An isoleucine on a beta strand sits at the center of this site, with a histidine on another strand to one side and a helix carrying glutamine, valine and aspartate to the other. The target was a nuclear transport factor 2 family protein from Flavobacteriaceae, and the binder was a nanobody.

Target sequence: MRYLHSSLILIAFCVFSAYGQTPETSSEVATKVDAIYQAMVDKDKSILENLTSDKLNYGHSSGTIEDKVQFIDAVINGSFDYISITPEEQKIIISGDVALVRHIFVTHALNDGKPTNVRIGNLMTFQKQNGDWKLLGRQAYKL

Starting nanobody: DVQLVESGGGLVQPGGSLRLSCAASESTISLYLIAWYRQGPGEQRELVAVIFRTGRTAYADSVKGRFTISRDNAKNMVYLLMSNLRPEDTAVYYCNRFKDDPWGQGTQVTVSS

This is the structural model for those sequences.
Amino acid sequence: MRYLHSSLILIAFCVFSAYGQTPETSSEVATKVDAIYQAMVDKDKSILENLTSDKLNYGHSSGTIEDKVQFIDAVINGSFDYISITPEEQKIIISGDVALVRHIFVTHALNDGKPTNVRIGNLMTFQKQNGDWKLLGRQAYKL
Amino acid sequence: DVQLVESGGGLVQPGGSLRLSCAASESTISLYLIAWYRQGPGEQRELVAVIFRTGRTAYADSVKGRFTISRDNAKNMVYLLMSNLRPEDTAVYYCNRFKDDPWGQGTQVTVSS
């Protein structure tokens, strides 16, 4: 008497297409990164104020650290006219109401009328506050 | 996709003026900044002027005071008015929105006596 074991593995297809963390959440955070960078290009004070936490800690590779008021003032009144800011090789990690965004901060700019390109490492920390992702921290670093 | 087409180049004497045009294929030019670049023979492409979607403008030092960038959203056009032209302004001029754009064919400006 021979038993034939039919190993019919029932593959339950998970309908969510294996985006890892939900694509909507990562896409939301990526959209906020792009919105901050567009507001820096535009020098849009109102949008920068809306997208950043009142507790912002904004660090430069020089070691200079700015709060929210200082960061926005530096964008509006500083020597840089950003033409483009591109987040290259972006990776986003969501942990509850916190998002860590790592990318290469690539800029094309005029610095007091002098064409200037910057390529530097970047870590951004977002916190979801009242349903909205706000930039809480940013640190640039030399590659 | 936005396609940008440069025109208005030509031969001009030193001290002369030209107006370059940047035409968008769709009514999207108001959504982006537009930058003008130039490239001389054997040279790297260099930024000369930018108009931001807010209407703010910025210029490279080499052209400041001589070149004026402007936008007409109703016509879906950006212009570069070049005044007091010099032989070193001789180049192919390109407009680009700097996000995902391939370079167009450009428009030749030749400043020669």
């Amino acid at each position: 008497m021979r038993y034939l074991h039919s190993s019919l593995i029932l593959i339950a297809f998970c309908v969510f297409s294996a985006y890892g963390q939900t694509p909507e959440t990562s896409s939301e955070v990526a959209t906020k990164v792009d919105a901050i960078y567009q507001a820096m290009v535009d020098k849009d004070k109102s949008i920068l104020e809306n997208l950043t936490s009142d507790k912002l800690n904004y660090g430069h590779s020089s070691g200079t650290i700015e709060d929210k008021v200082q960061f926005i003032d530096a964008v509006i009144n500083g020597s840089f006219d950003y033409i483009s800011i591109t987040p290259e090789e972006q990776k986003i990690i969501i942990s509850g109401d916190v998002a860590l965004v790592r990318h290469i901060f690539v800029t094309h700019a005029l610095n007091d009328g002098k064409p200037t390109n910057v390529r530097i490492g970047n870590l951004m920390t977002f916190q979801k506050q009242n349903g909205d992702w706000k930039l809480l921290g940013r640190q640039a670093y030399k590659l | 996709d936005v396609q940008l087409v440069e025109s208005g180049g030509g031969l001009v004497q030193p001290g002369g003026s030209l107006r370059l045009s940047c035409a968008a294929s769709e009514s999207t030019i108001s959504l982006y900044l537009i930058a003008w670049y130039r490239q001389g023979p054997g040279e790297q492409r260099e930024l000369v002027a930018v108009i931001f979607r807010t209407g703010r403008t910025a210029y490279a030092d080499s052209v400041k005071g001589r070149f004026t960038i402007s936008r007409d959203n109703a016509k879906n056009m950006v212009y570069l008015l070049m005044s007091n032209l010099r032989p070193e302004d001789t180049a192919v001029y390109y407009c680009n929105r700097f996000k995902d754009d391939p370079w167009g064919q450009g428009t030749q400006v030749t400043v020669s006596s």

All structures and binding effects described here were computed, not measured. Numbering runs sequentially along each chain and follows no antibody scheme. Each trial changed the template, meaning the best nanobody so far.

The first trial changed Leu33 to Pro in CDR1, where the leucine rested on the central isoleucine, target Ile83. Predicted affinity fell. The variant could not be placed reliably, perhaps because the shorter side chain covered Ile83 less well in these surroundings.

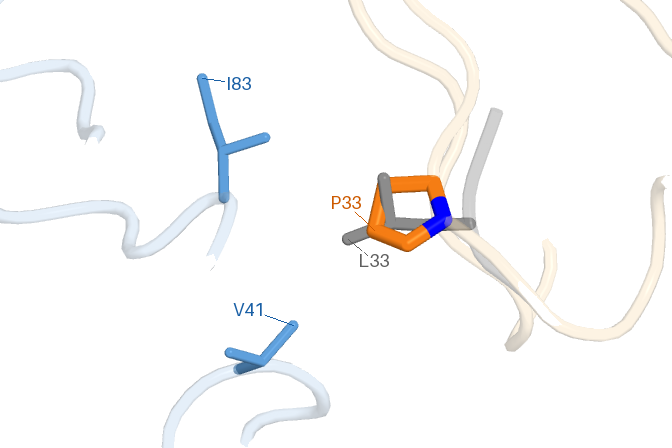
Leu33 to Pro near target Val41 and Ile83, with the old side chain gray, the new one orange and target residues blue. Here and below, any dashes link polar atoms that lie close in one sampled model; the text counts only contacts that most of the models share.

Next came Lys99 to Leu in CDR3, replacing a lysine with no consistent partner on the target. The calculation disfavored it. Leu99 did reach target His108, so the contacts did not explain the loss.

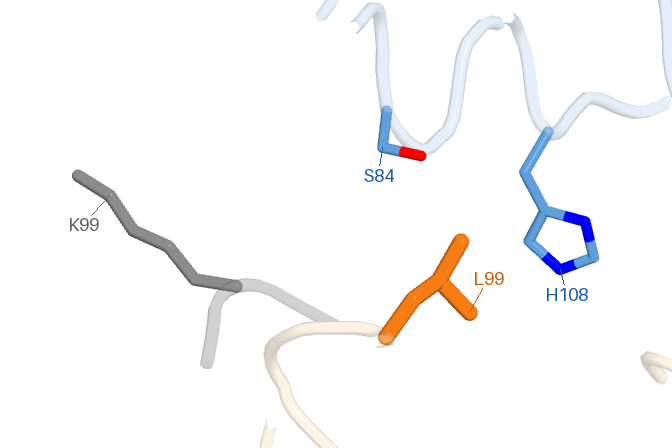
Lys99 to Leu near target Ser84 and His108, with the old binder overlaid on the new pose.

The third trial combined Leu31 to Pro in CDR1, Arg53 to Thr in CDR2 and Lys99 to Leu. Only Arg53 had held steady contacts, lying against target Gln38 and forming a salt bridge with Asp42. This set came out far behind in the prediction, with no dependable binding mode. Losing the salt bridge may have contributed, but its share could not be separated.

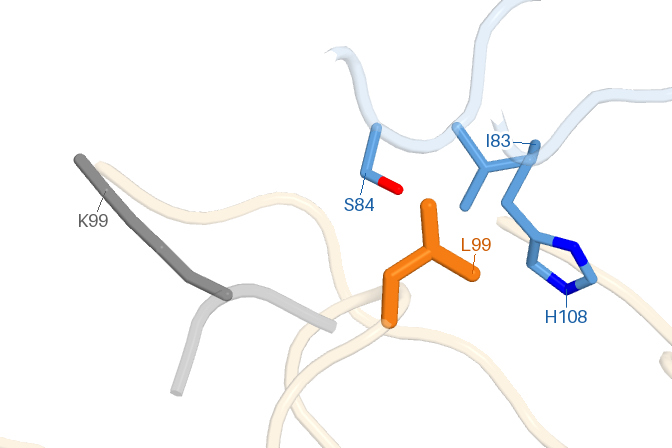
Lys99 to Leu near target Ile83, Ser84 and His108, with the variant placed on the template's pose.

Phe52 to Thr replaced a CDR2 ring that lay across target Val41 and Ile83. Predicted affinity fell sharply, and no convincing complex emerged. With the rest of the binder unchanged, threonine probably left a gap over these hydrophobic residues.

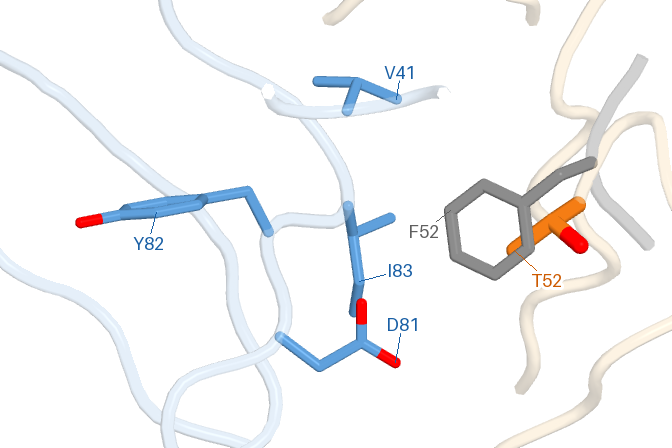
Phe52 to Thr beside target Val41, Asp81, Tyr82 and Ile83.

The fifth trial made Leu33 to Pro, Phe52 to Thr and Lys99 to Leu together, still on the starting design. Leu33 had touched target Ile83, Phe52 had touched Val41 and Ile83, and Lys99 had no steady partner. The calculation strongly favored the combination, which became the template.

The nanobody settled into a shifted pose. Pro33 met target Ile83 and Ser84, Thr52 still met Val41 and Ile83, and Leu99 lay against His108, Pro115, Thr116 and Asn117. Framework Leu47 left target Ile83 and picked up Pro115. In CDR2, Arg53 traded its packing on target Gln38 and its salt bridge with Asp42 for a hydrogen bond to Gln38, while Thr54 gained a hydrogen bond to Asp42. Each change had been disfavored alone, so the gain belonged to the set. Plausibly, smaller residues at 33 and 52 allowed a new seating in which Leu99 could bury more surface.

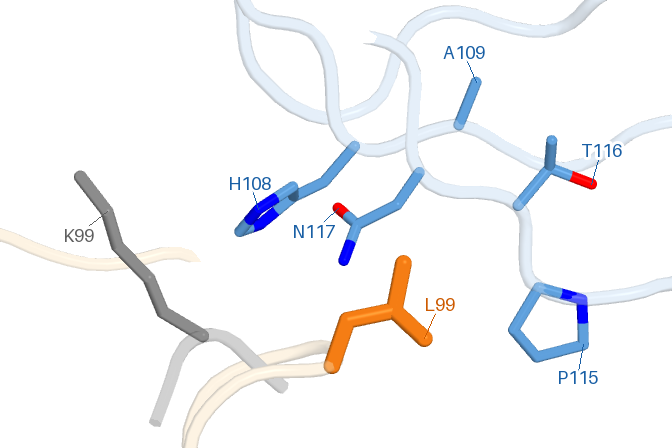
Lys99 to Leu among target His108, Pro115, Thr116 and Asn117, with the old binder overlaid on the new pose.

On this template, Pro33 to Asp altered the residue touching target Ile83 and Ser84. The change was expected to reduce affinity greatly, and the binder's position became uncertain. A carboxylate is costly to strip of water, and an isoleucine would offer it little in return.

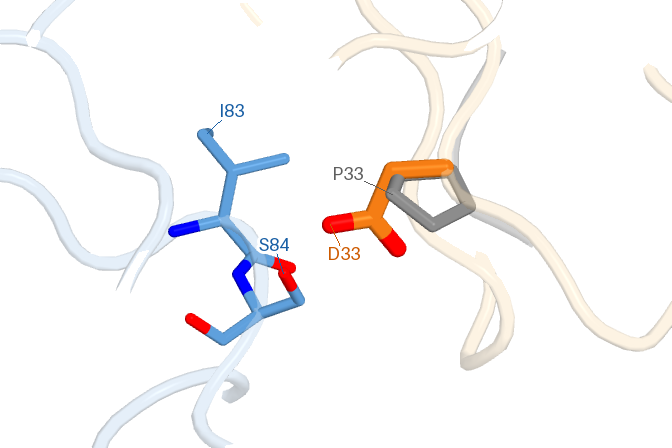
Pro33 to Asp by target Ile83 and Ser84, with the variant placed on the template's pose.

Phe98 to Tyr added a hydroxyl to a CDR3 ring that now contacted target Ile83, His108, Ala109, Leu110 and Pro115, while its backbone hydrogen-bonded to His108. The variant came out far behind in the prediction. It had no reliable pose to inspect, but a polar tip may fit poorly in this largely nonpolar patch.

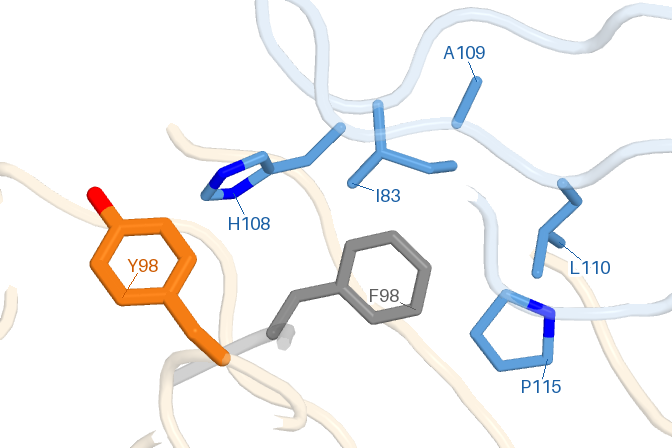
Phe98 to Tyr among target Ile83, His108, Leu110 and Pro115, with the variant placed on the template's pose.

Ala58 to Val enlarged a CDR2 residue that only grazed target Asp81 and Leu110. Predicted affinity rose, and the change was carried into the template. Val58 made firmer contact with Leu110, probably because its extra methyl groups filled space that alanine could not reach.

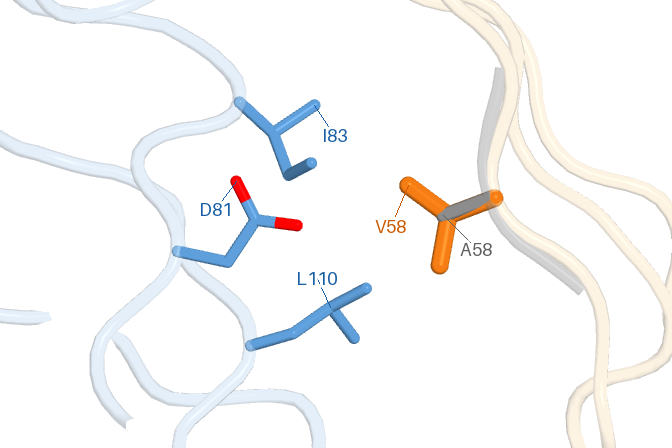
Ala58 to Val near target Asp81, Ile83 and Leu110.

Pro33 to Leu put the original residue back where proline sat against target Ile83 and Ser84. The calculation strongly disfavored it and gave no trustworthy pose. Leucine had been preferred in the starting design, so the preference had reversed. The shifted interface may have lacked room for leucine, or depended on proline to shape the loop.

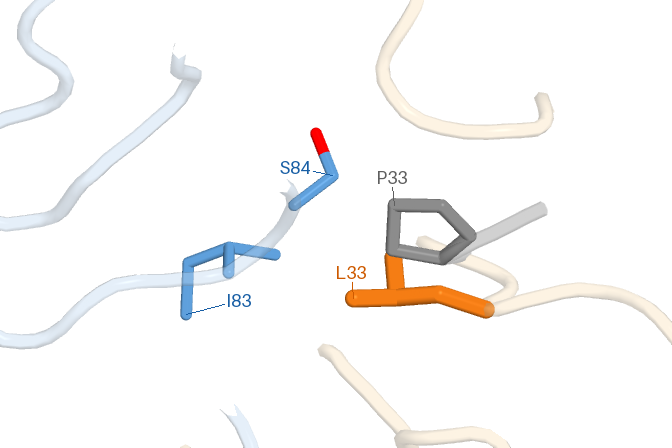
Pro33 to Leu beside target Ile83 and Ser84.

The tenth trial changed Arg56 to Pro in CDR2. The arginine formed a salt bridge with target Asp81, hydrogen-bonded to the backbone of Val41 and Tyr82, and lay against Lys43 despite their like charges. Predicted affinity fell steeply, leaving no well-defined complex. Proline offers neither charge nor hydrogen bond donors, and it may also have strained the binder's backbone.

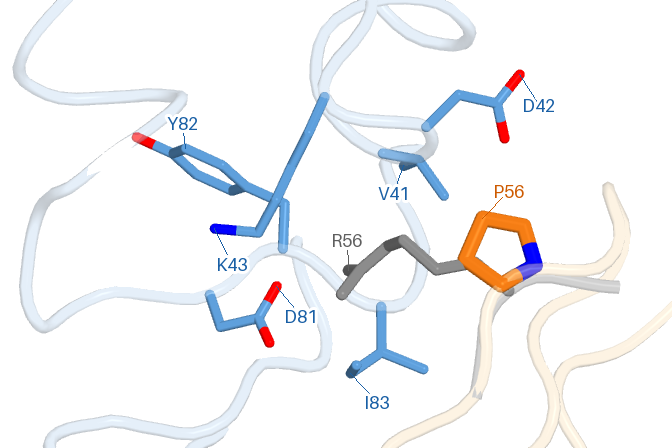
Arg56 to Pro near target Val41, Lys43, Asp81 and Tyr82, with the variant placed on the template's pose.

Arg53 to Leu, Thr54 to Lys and Phe98 to Tyr were then tried together. Arg53 had hydrogen-bonded to target Gln38, Thr54 to Gln38 and Asp42, and Phe98 had occupied the patch around His108. In the prediction, the trio came out far behind.

Leu53 merely brushed target Gln38, and Lys54 leaned on Gln38 and Asp42 without the hydrogen bonds. Tyr98 gained a hydrogen bond to the backbone of target Ala109 but lost Pro115, and its neighbor Leu99 came away from Pro115, Thr116 and Asn117. The losses in either loop could have mattered, so no single change could be blamed.

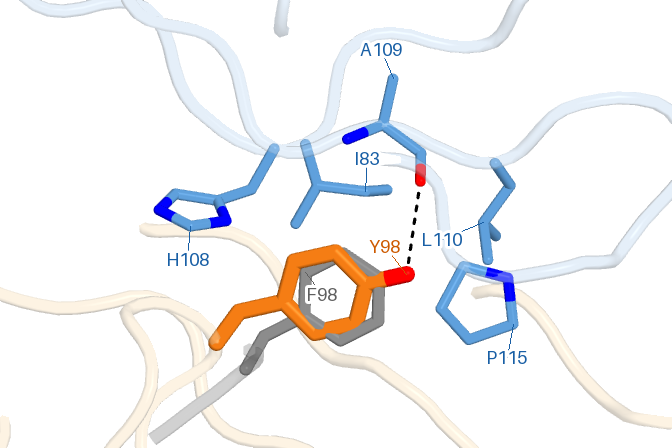
Phe98 to Tyr with target Ile83, His108, Ala109, Leu110 and Pro115.

Arg56 to Asn put a short, neutral amide where arginine had reached target Val41, Lys43, Asp81 and Tyr82. It was expected to reduce affinity by a large margin. Only the hydrogen bond to the Val41 backbone survived. Any relief from repulsion with Lys43 was apparently outweighed by the loss of the salt bridge and the other contacts.

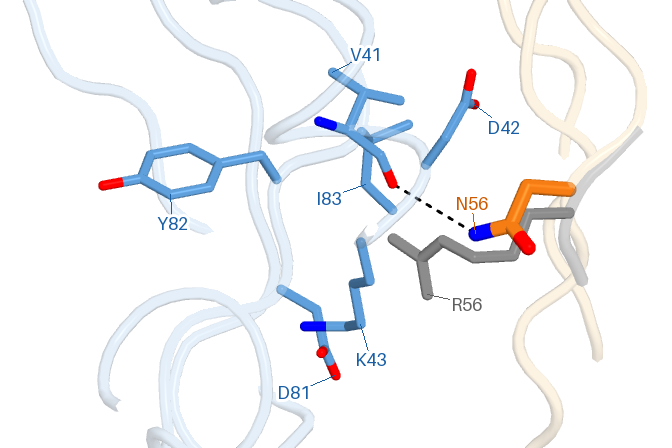
Arg56 to Asn beside target Val41, Lys43, Asp81 and Tyr82.

With Phe98 to Leu, a smaller hydrophobic side chain replaced the ring that spanned target Ile83, His108, Ala109, Leu110 and Pro115. Predicted affinity fell. Leu98 kept Ile83, His108, Pro115 and the backbone hydrogen bond but missed Ala109 and Leu110, while Leu99 lost target Thr116 and Asn117. Leucine seemed to have suitable chemistry but too little surface to cover the patch.

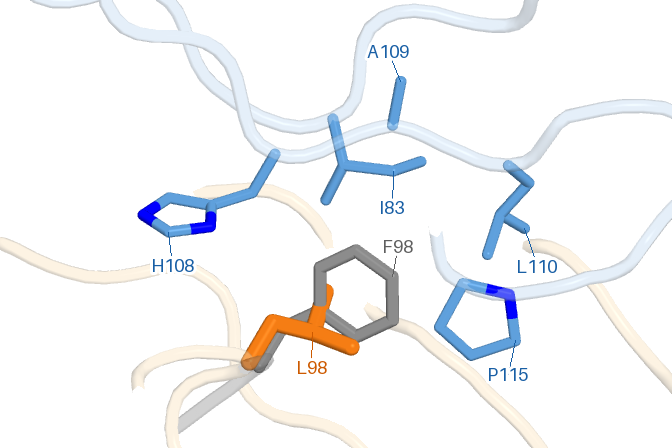
Phe98 to Leu among target Ile83, His108, Ala109, Leu110 and Pro115.

Thr54 to Ile exchanged one branched side chain for another at the position hydrogen-bonded to target Gln38 and Asp42. The calculation disfavored this heavily. Ile54 simply rested against Asp42, which suggested that threonine's hydroxyl was what suited this polar face of the helix.

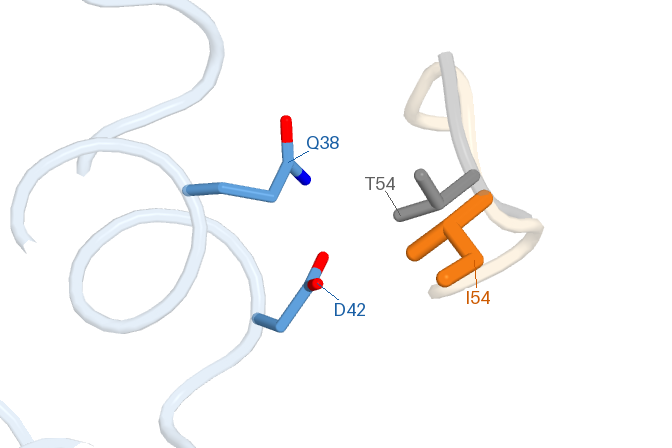
Thr54 to Ile next to target Gln38 and Asp42.

Arg56 to Tyr placed an aromatic ring where arginine had paired with target Asp81 and bonded to the Val41 and Tyr82 backbone. A large fall in predicted affinity followed, and the pose was left unresolved. Bulk and a hydroxyl apparently could not replace a charged group with several hydrogen bond donors.

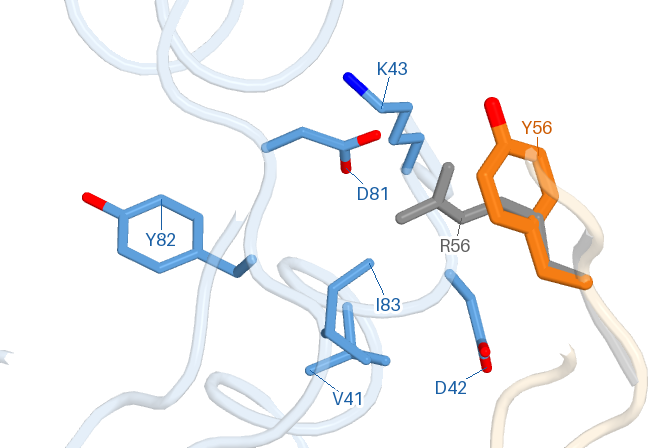
Arg56 to Tyr near target Val41, Lys43, Asp81 and Tyr82, with the variant placed on the template's pose.

Another trial combined Thr52 to Ser, Arg56 to Lys and Phe98 to His. The old residues had engaged, respectively, target Val41 and Ile83, the region around Asp81, and the patch around His108. The set was strongly disfavored by the calculation and could not be positioned with confidence. Serine lacks a methyl group, lysine keeps the charge without arginine's bonding geometry, and histidine is more polar than phenylalanine. Any of these might have contributed.

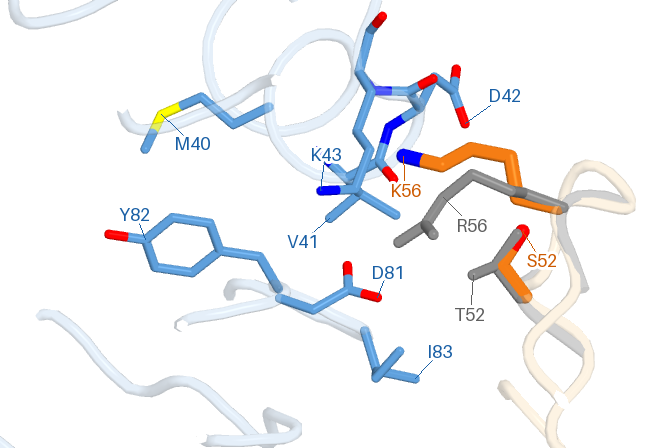
Arg56 to Lys and Thr52 to Ser near target Val41, Asp81, Tyr82 and Ile83, with the variant placed on the template's pose.

Phe98 to Asn substituted a small amide for the ring lying among target Ile83, His108, Ala109, Leu110 and Pro115. It came out far behind in the prediction. Asn98 touched only His108, and Leu99 lost target Pro115 and Thr116. Arg56's charge was no longer close to that of target Lys43, but this apparently could not offset the lost nonpolar contact.

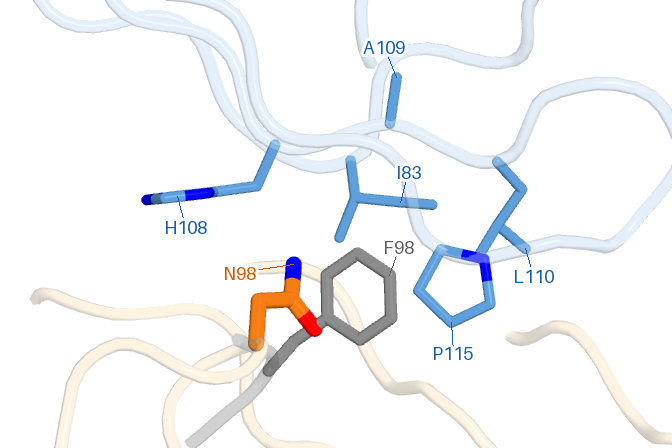
Phe98 to Asn beside target Ile83, His108, Ala109, Leu110 and Pro115.

Arg56 to Gln tried a longer amide than asparagine in place of the arginine contacting target Val41, Lys43, Asp81 and Tyr82. Predicted affinity fell sharply, with no credible binding mode. Like the other neutral residues tried here, glutamine could not form the salt bridge to Asp81, which was probably part of the reason.

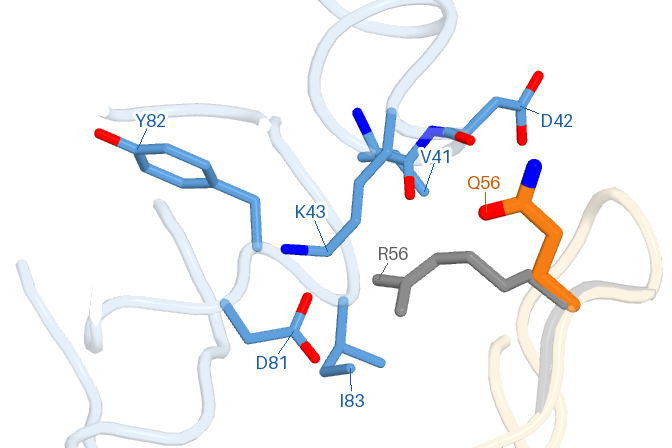
Arg56 to Gln near target Val41, Lys43, Asp81 and Tyr82, with the variant placed on the template's pose.

The best design overall was the template from the eighth trial, carrying Leu33 to Pro, Phe52 to Thr, Ala58 to Val and Lys99 to Leu. It came out far ahead of the start in the prediction, with a confidently modelled interface.

Final nanobody: DVQLVESGGGLVQPGGSLRLSCAASESTISLYPIAWYRQGPGEQRELVAVITRTGRTVYADSVKGRFTISRDNAKNMVYLLMSNLRPEDTAVYYCNRFLDDPWGQGTQVTVSS

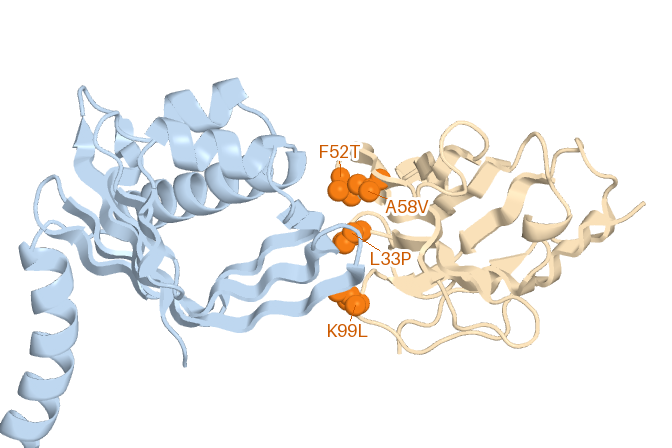
The final complex, with the target pale blue, the binder pale orange and the side chains that differ from the start as orange spheres.

Against this target, the predictions favored a close nonpolar fit over the strands and specific polar contacts toward the helix. Around target Ile83, they preferred compact Pro33 and Thr52 beside the binder's unchanged Val50, together with Leu99 reaching target His108 and Pro115 through Asn117. Those three changes were favored as a set and disfavored singly. Binder position 98 did best with phenylalanine's nonpolar ring, and position 58 with valine against target Leu110. On the polar side, the predictions favored the Thr54 hydroxyl facing target Gln38 and Asp42, with Arg53 also bonded to Gln38, and Arg56 linking target Asp81 with the backbone of Val41 and Tyr82. They argued against a neutral residue at 56, a smaller or more polar one at 98, a hydrophobic replacement at 54, and aspartate or leucine at 33 once the pose had shifted.